Substitutions in a nanobody designed against flagellar protein FliT

The target was flagellar protein FliT from Litoreibacter ponti.

Target sequence: MGSLLRVLKEIRWRLDRMDWERISEHCTDAQAIVATLQSSSSVEISEEGSKALAGMATQMAWLSKLSDKALHEDGPIDQVKVKNMLNRNTLKATALQVELKEKALNA

Starting nanobody, numbered sequentially along the chain: EVKLVESGGGLVQPGGSLRLSCAASGSTIDDFIIGWYRQTPGKQRDLVADIGLLGRTYYGDSVKGRFTISRDNTKNTVYLQMNSLKPEDTAVYYCYGYDEDGNEYWGQGTQVTVSS

Structure prediction before any mutation:
Amino acid sequence: MGSLLRVLKEIRWRLDRMDWERISEHCTDAQAIVATLQSSSSVEISEEGSKALAGMATQMAWLSKLSDKALHEDGPIDQVKVKNMLNRNTLKATALQVELKEKALNA
Amino acid sequence: EVKLVESGGGLVQPGGSLRLSCAASGSTIDDFIIGWYRQTPGKQRDLVADIGLLGRTYYGDSVKGRFTISRDNTKNTVYLQMNSLKPEDTAVYYCYGYDEDGNEYWGQGTQVTVSS
């Protein structure tokens, strides 16, 4: 869970610098982390948390494709839309981290 | 207060080597994006190298294969080994850090001059 928040934070930092190659690489990292969380023995992820993870995976795949488009200069990129998406995913990941920490403490 | 202090700059002949150090104080750099930018007069600062939050290293195209960034968390220090130096590497080199809270930190800069 901490690694997912680090990846989202780094993507946000790279976006401010329009570093599309690094963004694409880190979108792949994010997808791998989400896949691990979805299949991990931490089976106590809530239905809401599971829905958030699936949404994040979809949005990271979308951002990966968008980053590849930006590298080929196919047109302008809506950075505001991407930043808003990253902020929303960061909030969902933070909420999930809090849930998992509290379940671990109460276990 | 977080502070970054560069050292190791100087005058060197083409083909020579230098090692820059950036000592951090006021916070550990374990969870920083941290690295080096350089600036020549009249131009914007250019990325030289950085270490991301997952520990991967990244290099600007003009320095790939010649420069190596490394970090020693026990000494709270980041290094830039610069080999095969060229006159075009002449610049002020700045240490740069970005912490967990989104704060940016810059060092004072160290001059590197490569002169034939």
């Amino acid at each position: 869970m901490g690694s997912l928040l680090r990846v989202l934070k780094e993507i946000r930092w790279r976006l401010d610098r329009m570093d599309w190659e690094r963004i694409s690489e880190h979108c792949t990292d994010a997808q791998a982390i989400v896949a691990t969380l979805q299949s991990s023995s931490s089976v106590e992820i809530s239905e809401e948390g599971s829905k958030a993870l699936a949404g994040m995976a979809t949005q990271m795949a979308w951002l990966s494709k968008l980053s590849d488009k930006a590298l080929h200069e196919d047109g302008p990129i809506d950075q505001v839309k991407v930043k808003n998406m990253l902020n929303r995913n960061t909030l969902k990941a933070t909420a999930l981290q809090v849930e998992l920490k509290e379940k671990a403490l109460n276990a | 207060e977080v502070k970054l202090v560069e050292s190791g700059g100087g005058l060197v002949q083409p083909g020579g080597s230098l090692r820059l150090s950036c000592a951090a104080s006021g916070s550990t750099i374990d969870d920083f994006i941290i690295g080096w930018y350089r600036q020549t007069p009249g131009k914007q600062r250019d990325l030289v190298a950085d270490i991301g939050l997952l520990g991967r290293t990244y290099y600007g195209d003009s320095v790939k294969g010649r420069f190596t960034i490394s970090r020693d968390n026990t000494k709270n220090t980041v290094y830039l080994q610069m080999n095969s130096l060229k006159p075009e590497d002449t610049a002020v080199y700045y240490c740069y850090g970005y912490d967990e809270d989104g704060n940016e930190y810059w060092g004072q800069g160290t001059q590197v001059t490569v002169s034939s």

All structures and binding outcomes reported here were computed, and none was measured.

The first trial introduced D50V+E104Q into the starting binder, and predicted affinity decreased. D50 in CDR2 had formed a salt bridge with target R14, and E104 in CDR3 another with target R17. The variant had no reliable pose. Removing acidic partners from these arginines was a plausible cause, although the substitutions were not separated. The starting sequence remained the working design.

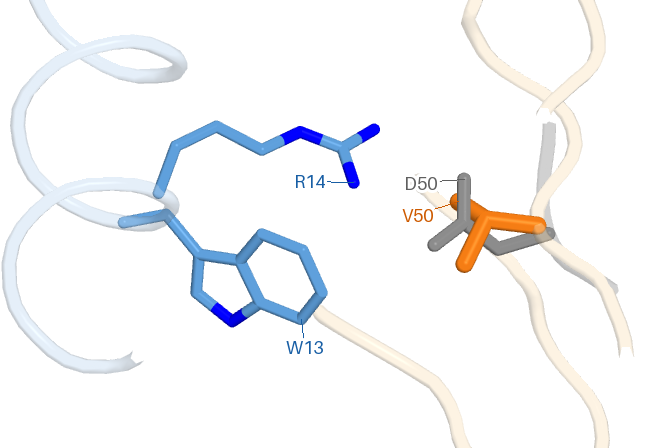
D50V near target W13 and R14, with the variant laid onto the earlier pose (old side chain gray, new orange, target residues blue). In every panel, a dashed line is a polar contact in that particular model; the text counts only contacts that most of the models share.

R56G, in CDR2, was classified as affinity-reducing in the prediction. R56 had made salt bridges with target E25 and D29, and the glycine variant could not be placed with confidence. Glycine offers these acids no side chain and also loosens the backbone, either of which could have contributed.

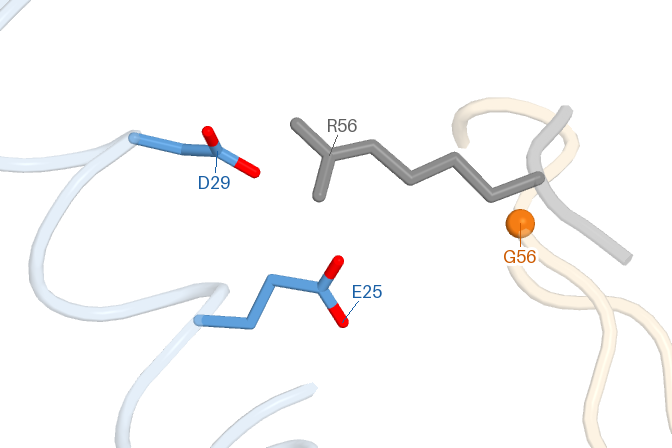
R56G with target E25 and D29.

Modelled binding with L53A+Y98F worsened. L53 in CDR2 had packed against target R6, K9 and E10, with a backbone hydrogen bond to E10, while Y98 in CDR3 lay against target W13. No dependable pose emerged. The smaller alanine may have left a gap, but the missing tyrosine hydroxyl could also have mattered.

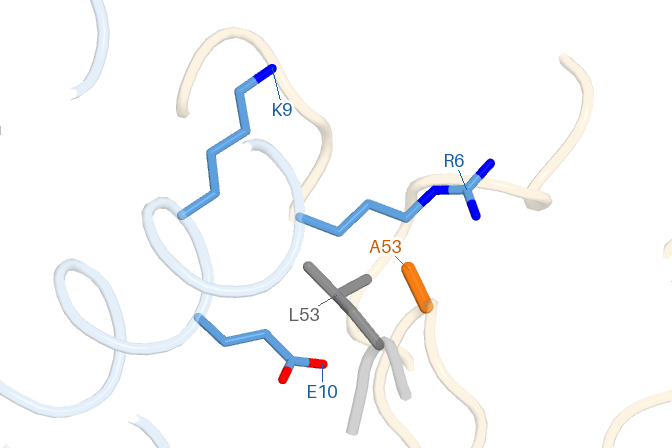
L53A with target R6, K9 and E10.

With E100L, the binder was predicted to bind more avidly. E100 in CDR3 had made a backbone hydrogen bond to target K9, which the leucine only grazed. Elsewhere, binder D30 gained a backbone hydrogen bond to target R6. This suggested a small repositioning, since the local contacts did not explain the gain. E100L entered the working design.

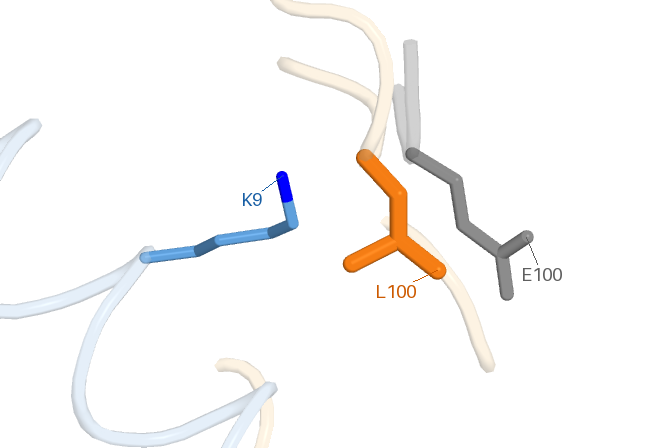
E100L with target K9.

The computed binding call for D30I+G102S was a gain. Position 30 in CDR1 kept its backbone hydrogen bond to target R6. In CDR3, G102 had made no steady contact, whereas S102 hydrogen-bonded to target K9. A small hydroxyl suits a lysine's amino group and offered the most visible explanation, though the isoleucine may have contributed. Both substitutions were carried forward.

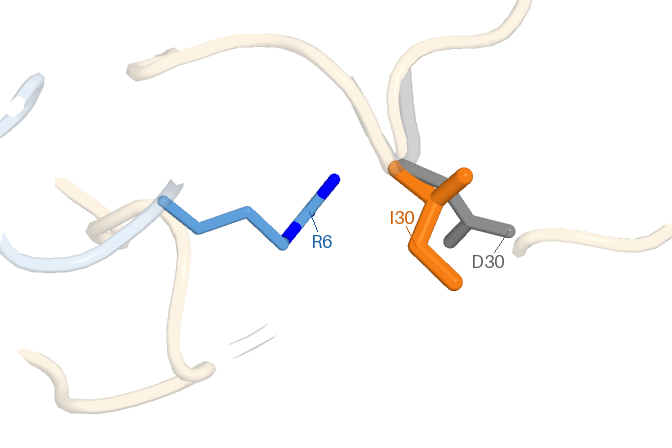
D30I with target R6.

The D31N+E104D variant's predicted affinity was roughly maintained. In CDR1, the salt bridge from D31 to target R6 became a hydrogen bond from N31. The shorter D104 lost the bridge to target R17 and found no stable alternative. Neither bridge therefore appeared essential, which pointed tentatively to D50V as the costlier part of the first trial. The working design was unchanged.

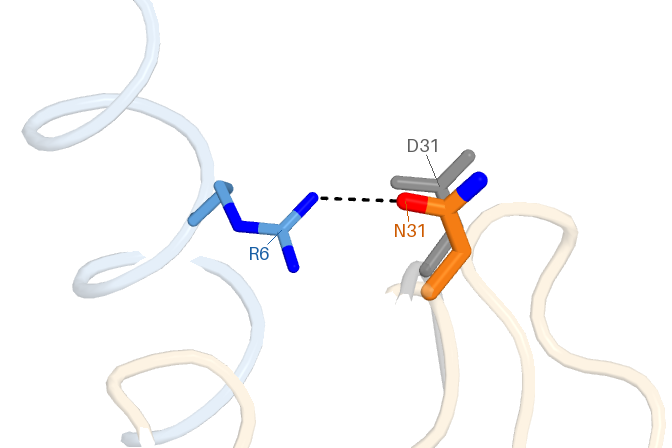
D31N with target R6.

D101G was classified by the prediction as about affinity-neutral. This CDR3 position made only marginal contact with target K9, whether as aspartate or glycine, so the acid probably contributed little despite the nearby positive charge. D101 was retained.

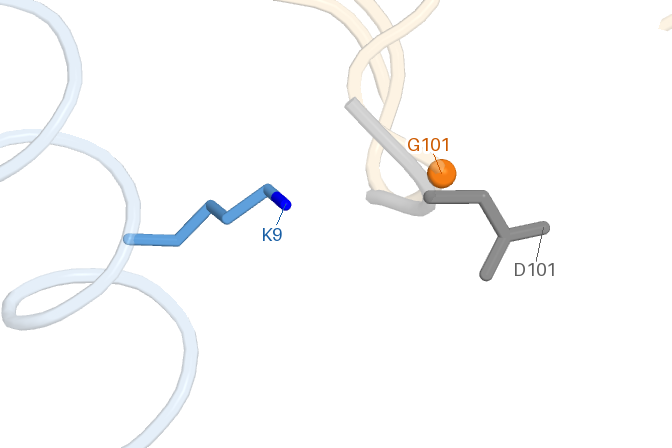
D101G with target K9.

Predicted binding with L54F+Y58K, both in CDR2, improved. L54 had packed against target V7 and D29, while the larger F54 reached target R6, V7 and H26. Y58 had rested on target R14 and R22 and hydrogen-bonded to H26. K58 instead packed against target D19 and R22 and formed a salt bridge with D19, despite lying close to the like charge of R22.

Binder D50 also gained packing on target W13, and binder R56 on target E25 and H26, while binder L53 lost its packing on target K9 and E10. The aromatic surface and the new charge pair could each have helped, and both joined the working design.

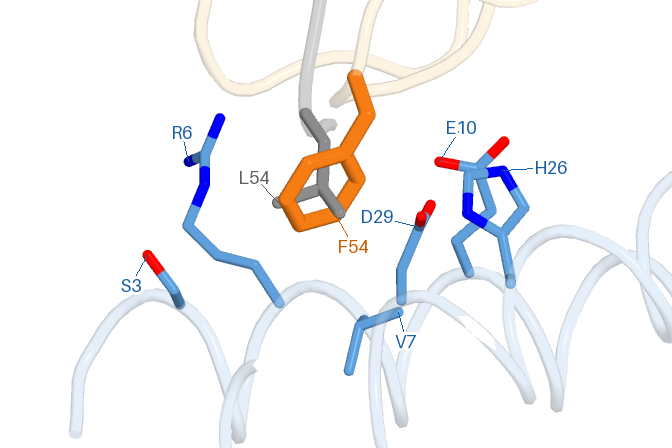
L54F with target S3, R6, V7, E10, H26 and D29.

With F54Y+K58Y, the binder was expected to bind far less avidly. Y54 left target R6, packed against target V7, H26, D29 and I33, and made a backbone hydrogen bond to E10. Y58 returned to target R14 and R22 and hydrogen-bonded to E25 and H26, giving up the D19 salt bridge. Binder L53 recovered its earlier packing, but binder D50 no longer packed on target W13, nor R56 on E25. The new hydrogen bonds evidently did not compensate for the rearrangement, and the pair was discarded.

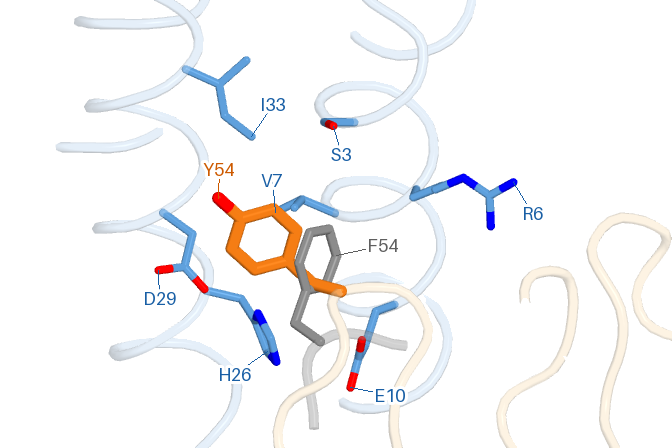
F54Y with target S3, R6, V7, E10, H26, D29 and I33.

The modelled binding call for F54V+R56K was a large loss. Valine only brushed target V7, E10, H26 and D29, where phenylalanine had packed firmly on R6, V7 and H26. K56 kept the packing on target E25 and H26 and the salt bridge to D29, but not the bridge to E25. Binder L53 gained packing on target K9 as Y98 lost it. Valine was probably too small, and lysine may have spanned the acids less well than arginine's broad guanidinium group.

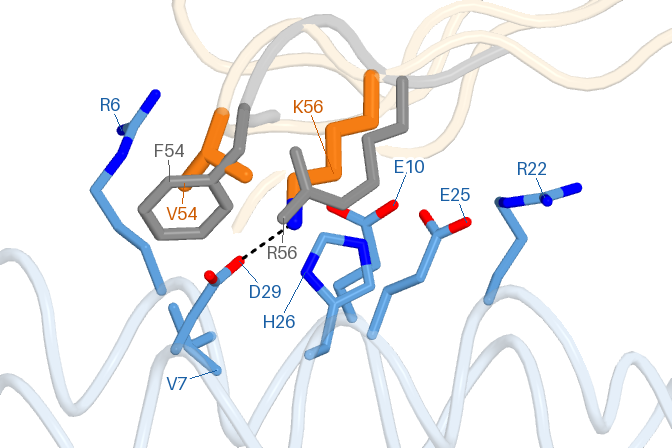
F54V+R56K with target R6, V7, E10, R22, E25, H26 and D29.

The I33F variant's predicted affinity decreased sharply. This CDR1 position packed against target E10 and W13 both before and after substitution. However, binder Y96 lost its hydrogen bond to target W13, and binder K58 moved off target R22. A new backbone hydrogen bond from binder R56 to target R14 and packing of binder L100 on target K9 did not offset the change. The bulkier ring may have shifted the binder on the helix.

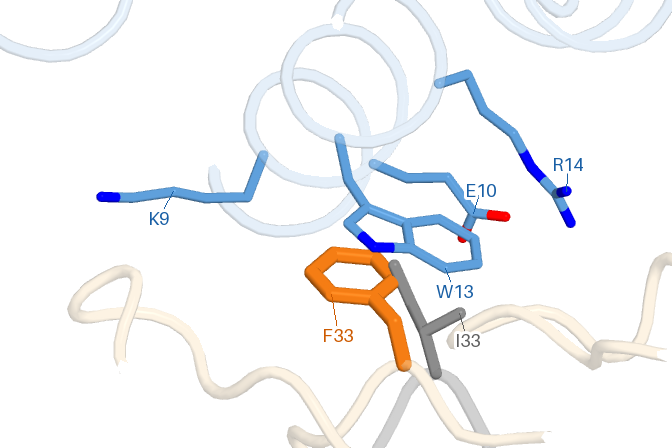
I33F with target K9, E10, W13 and R14.

F54I+R56N was classified as strongly affinity-reducing in the prediction, and no credible pose was obtained. The pair removed the ring that had lain against target R6, V7 and H26, along with the positive charge facing target E25 and D29. Asparagine is short and neutral, so it was unlikely to replace arginine, but its effect could not be separated from that of isoleucine.

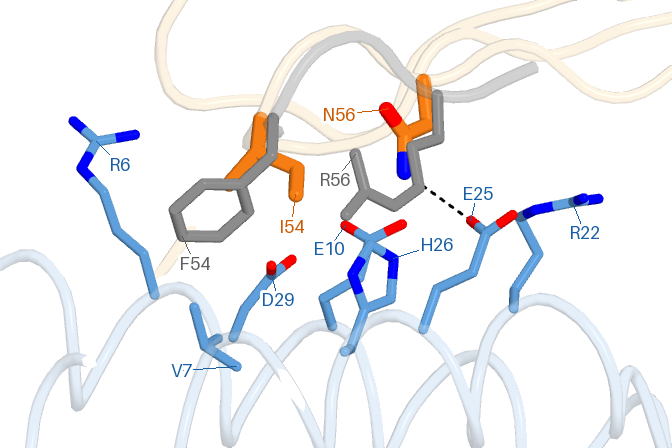
F54I+R56N with target R6, V7, E10, R22, E25, H26 and D29.

Computed binding with R56T worsened. Threonine packed only against target R22, abandoning the salt bridges to target E25 and D29 and the packing on E25 and H26. Together with R56G, this single substitution supported a need for a long, positively charged side chain at position 56.

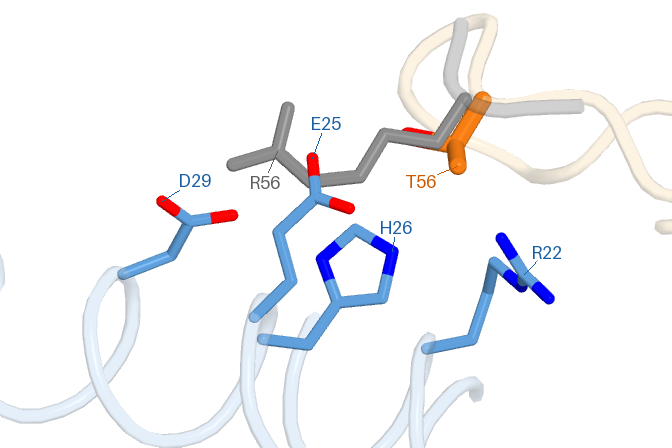
R56T with target R22, E25, H26 and D29.

With T57R+Y96F, the binder was predicted to bind less avidly. Position 57 in CDR2 barely reached target R22 with either side chain. In CDR3, F96 still packed against target W13 but lacked the hydrogen bonds that Y96 had made to W13 and R17. Binder D50 lost packing on target W13, while binder L53 regained it on target E10. The missing hydroxyl was the more direct explanation, although an added positive charge near target R22 could also have been unfavorable.

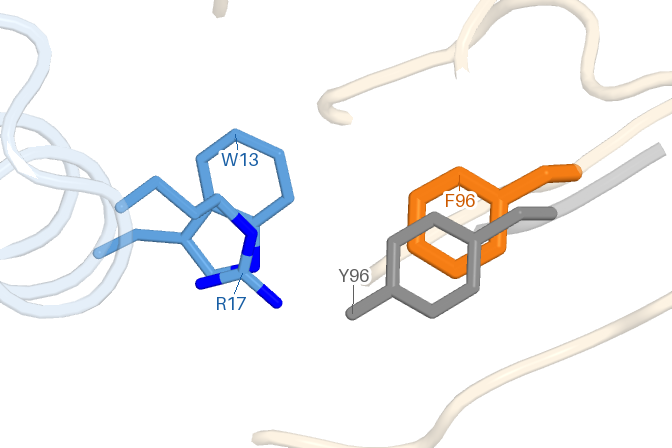
Y96F with target W13 and R17.

The predicted binding call for I33Y+K58Y was a large loss. I33 had fitted against target E10 and W13, and K58 had paired with target D19. The variant's pose was too uncertain to assign new contacts. Crowding at position 33 would agree with the I33F result, and the loss of the D19 salt bridge may have added to it.

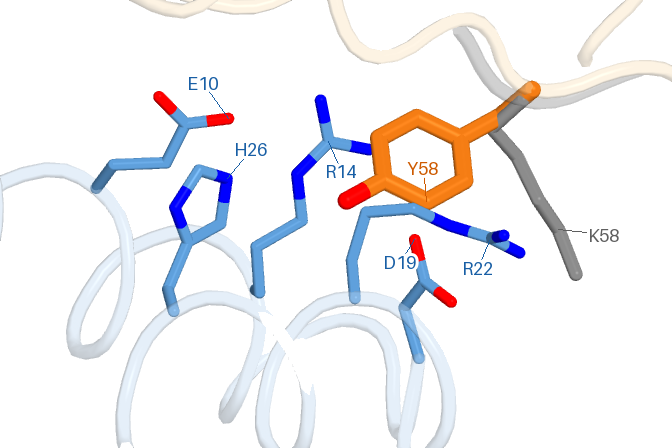
K58Y near target E10, R14, D19, R22 and H26, with the variant laid onto the earlier pose.

The I33E+S102Y variant's modelled affinity decreased steeply, again without a reliable pose. Glutamate replaced a hydrophobic contact on target W13 and would have brought a negative charge beside target E10. Tyrosine replaced the small serine that had hydrogen-bonded to target K9. Charge repulsion and excess bulk were both plausible causes.

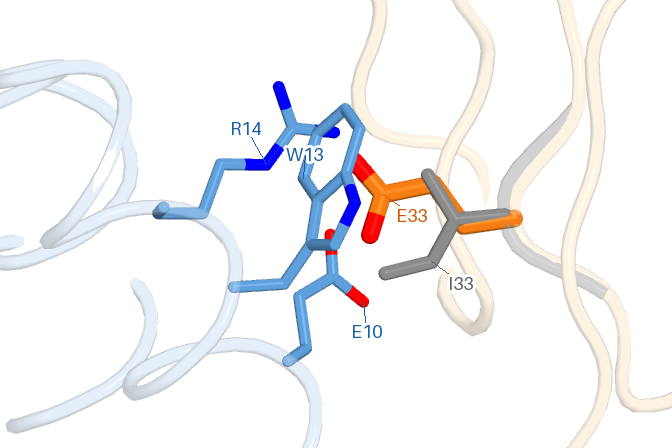
I33E near target E10, W13 and R14, with the variant laid onto the earlier pose.

D31Q+I33P was classified as strongly affinity-reducing by the prediction. Q31 made only glancing contact with target R6 in place of the salt bridge, while P33 still packed against target E10 and W13. Binder I30 lost its backbone hydrogen bond to target R6, and binder F54 moved from target R6 and H26 toward D29. Binder L53 and L100 gained packing on target V7 and K9, respectively. Because D31N had been tolerated in another pair, distortion of CDR1 by proline was a reasonable but unproven explanation.

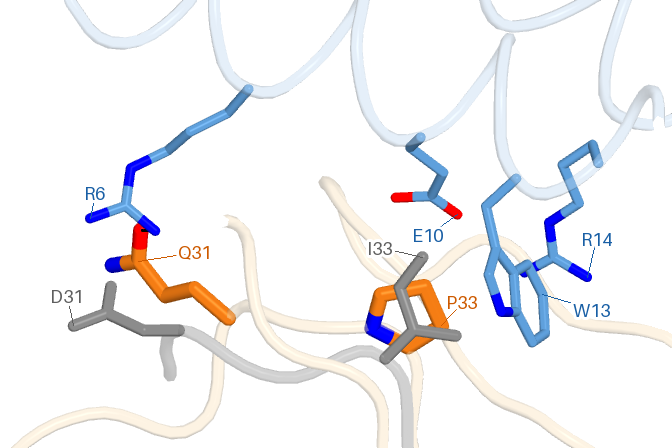
D31Q+I33P with target R6, E10, W13 and R14.

Predicted binding with Y98K worsened greatly. Y98 had packed against target K9 and W13, and the lysine variant could not be positioned with any certainty. The substitution removed an aromatic partner for the tryptophan and probably placed a positive charge near target K9. It was not adopted.

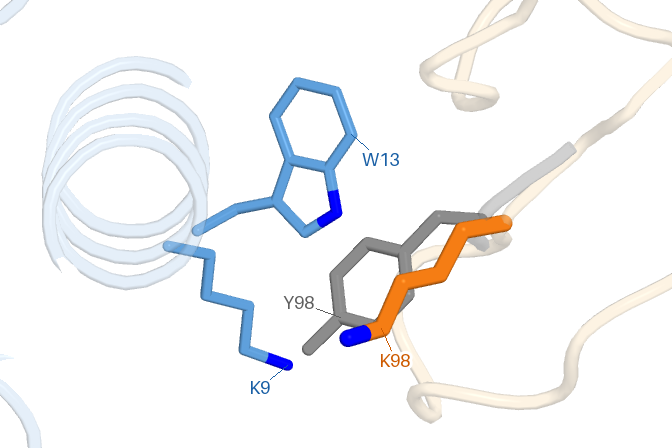
Y98K with target K9 and W13.

The best design overall was therefore the working design carrying D30I+L54F+Y58K+E100L+G102S. It was predicted to bind far better than the starting nanobody, with moderate confidence in the modelled interface.

Final sequence: EVKLVESGGGLVQPGGSLRLSCAASGSTIIDFIIGWYRQTPGKQRDLVADIGLFGRTKYGDSVKGRFTISRDNTKNTVYLQMNSLKPEDTAVYYCYGYDLDSNEYWGQGTQVTVSS

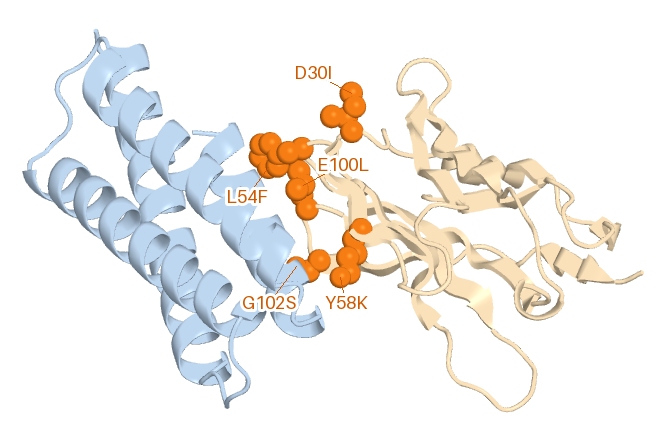
The final complex, with the target pale blue, the binder pale orange and the side chains that differ from the start as orange spheres.

Overall, the predictions favored a binder that covered the target's helical face around W13 and matched the surrounding charges. Target W13 was met by a compact hydrophobic I33, an aromatic Y98 and Y96, whose hydroxyl also engaged target R17. In CDR2, the preferred arrangement had D50 against target R14, L53 against R6 and E10, and the long, basic R56 spanning E25 and D29. It also included the ring of F54 against target R6, V7 and H26 and the charge of K58 against D19, although these were only adopted together. Leucine was favored over glutamate at binder position 100, and a small hydrogen-bonding S102 near target K9 was favored in combination with I30. Binder positions 31, 101 and 104 tolerated some change.

The predictions argued most directly against added bulk at binder position 33, short neutral residues at 56 and lysine at 98. With less certainty, because the substitutions came in pairs, they also disfavored glutamate or proline at 33, valine, isoleucine or tyrosine at 54, a return to tyrosine at 58, and loss of the acid at 50, the leucine at 53 or the hydroxyl at 96.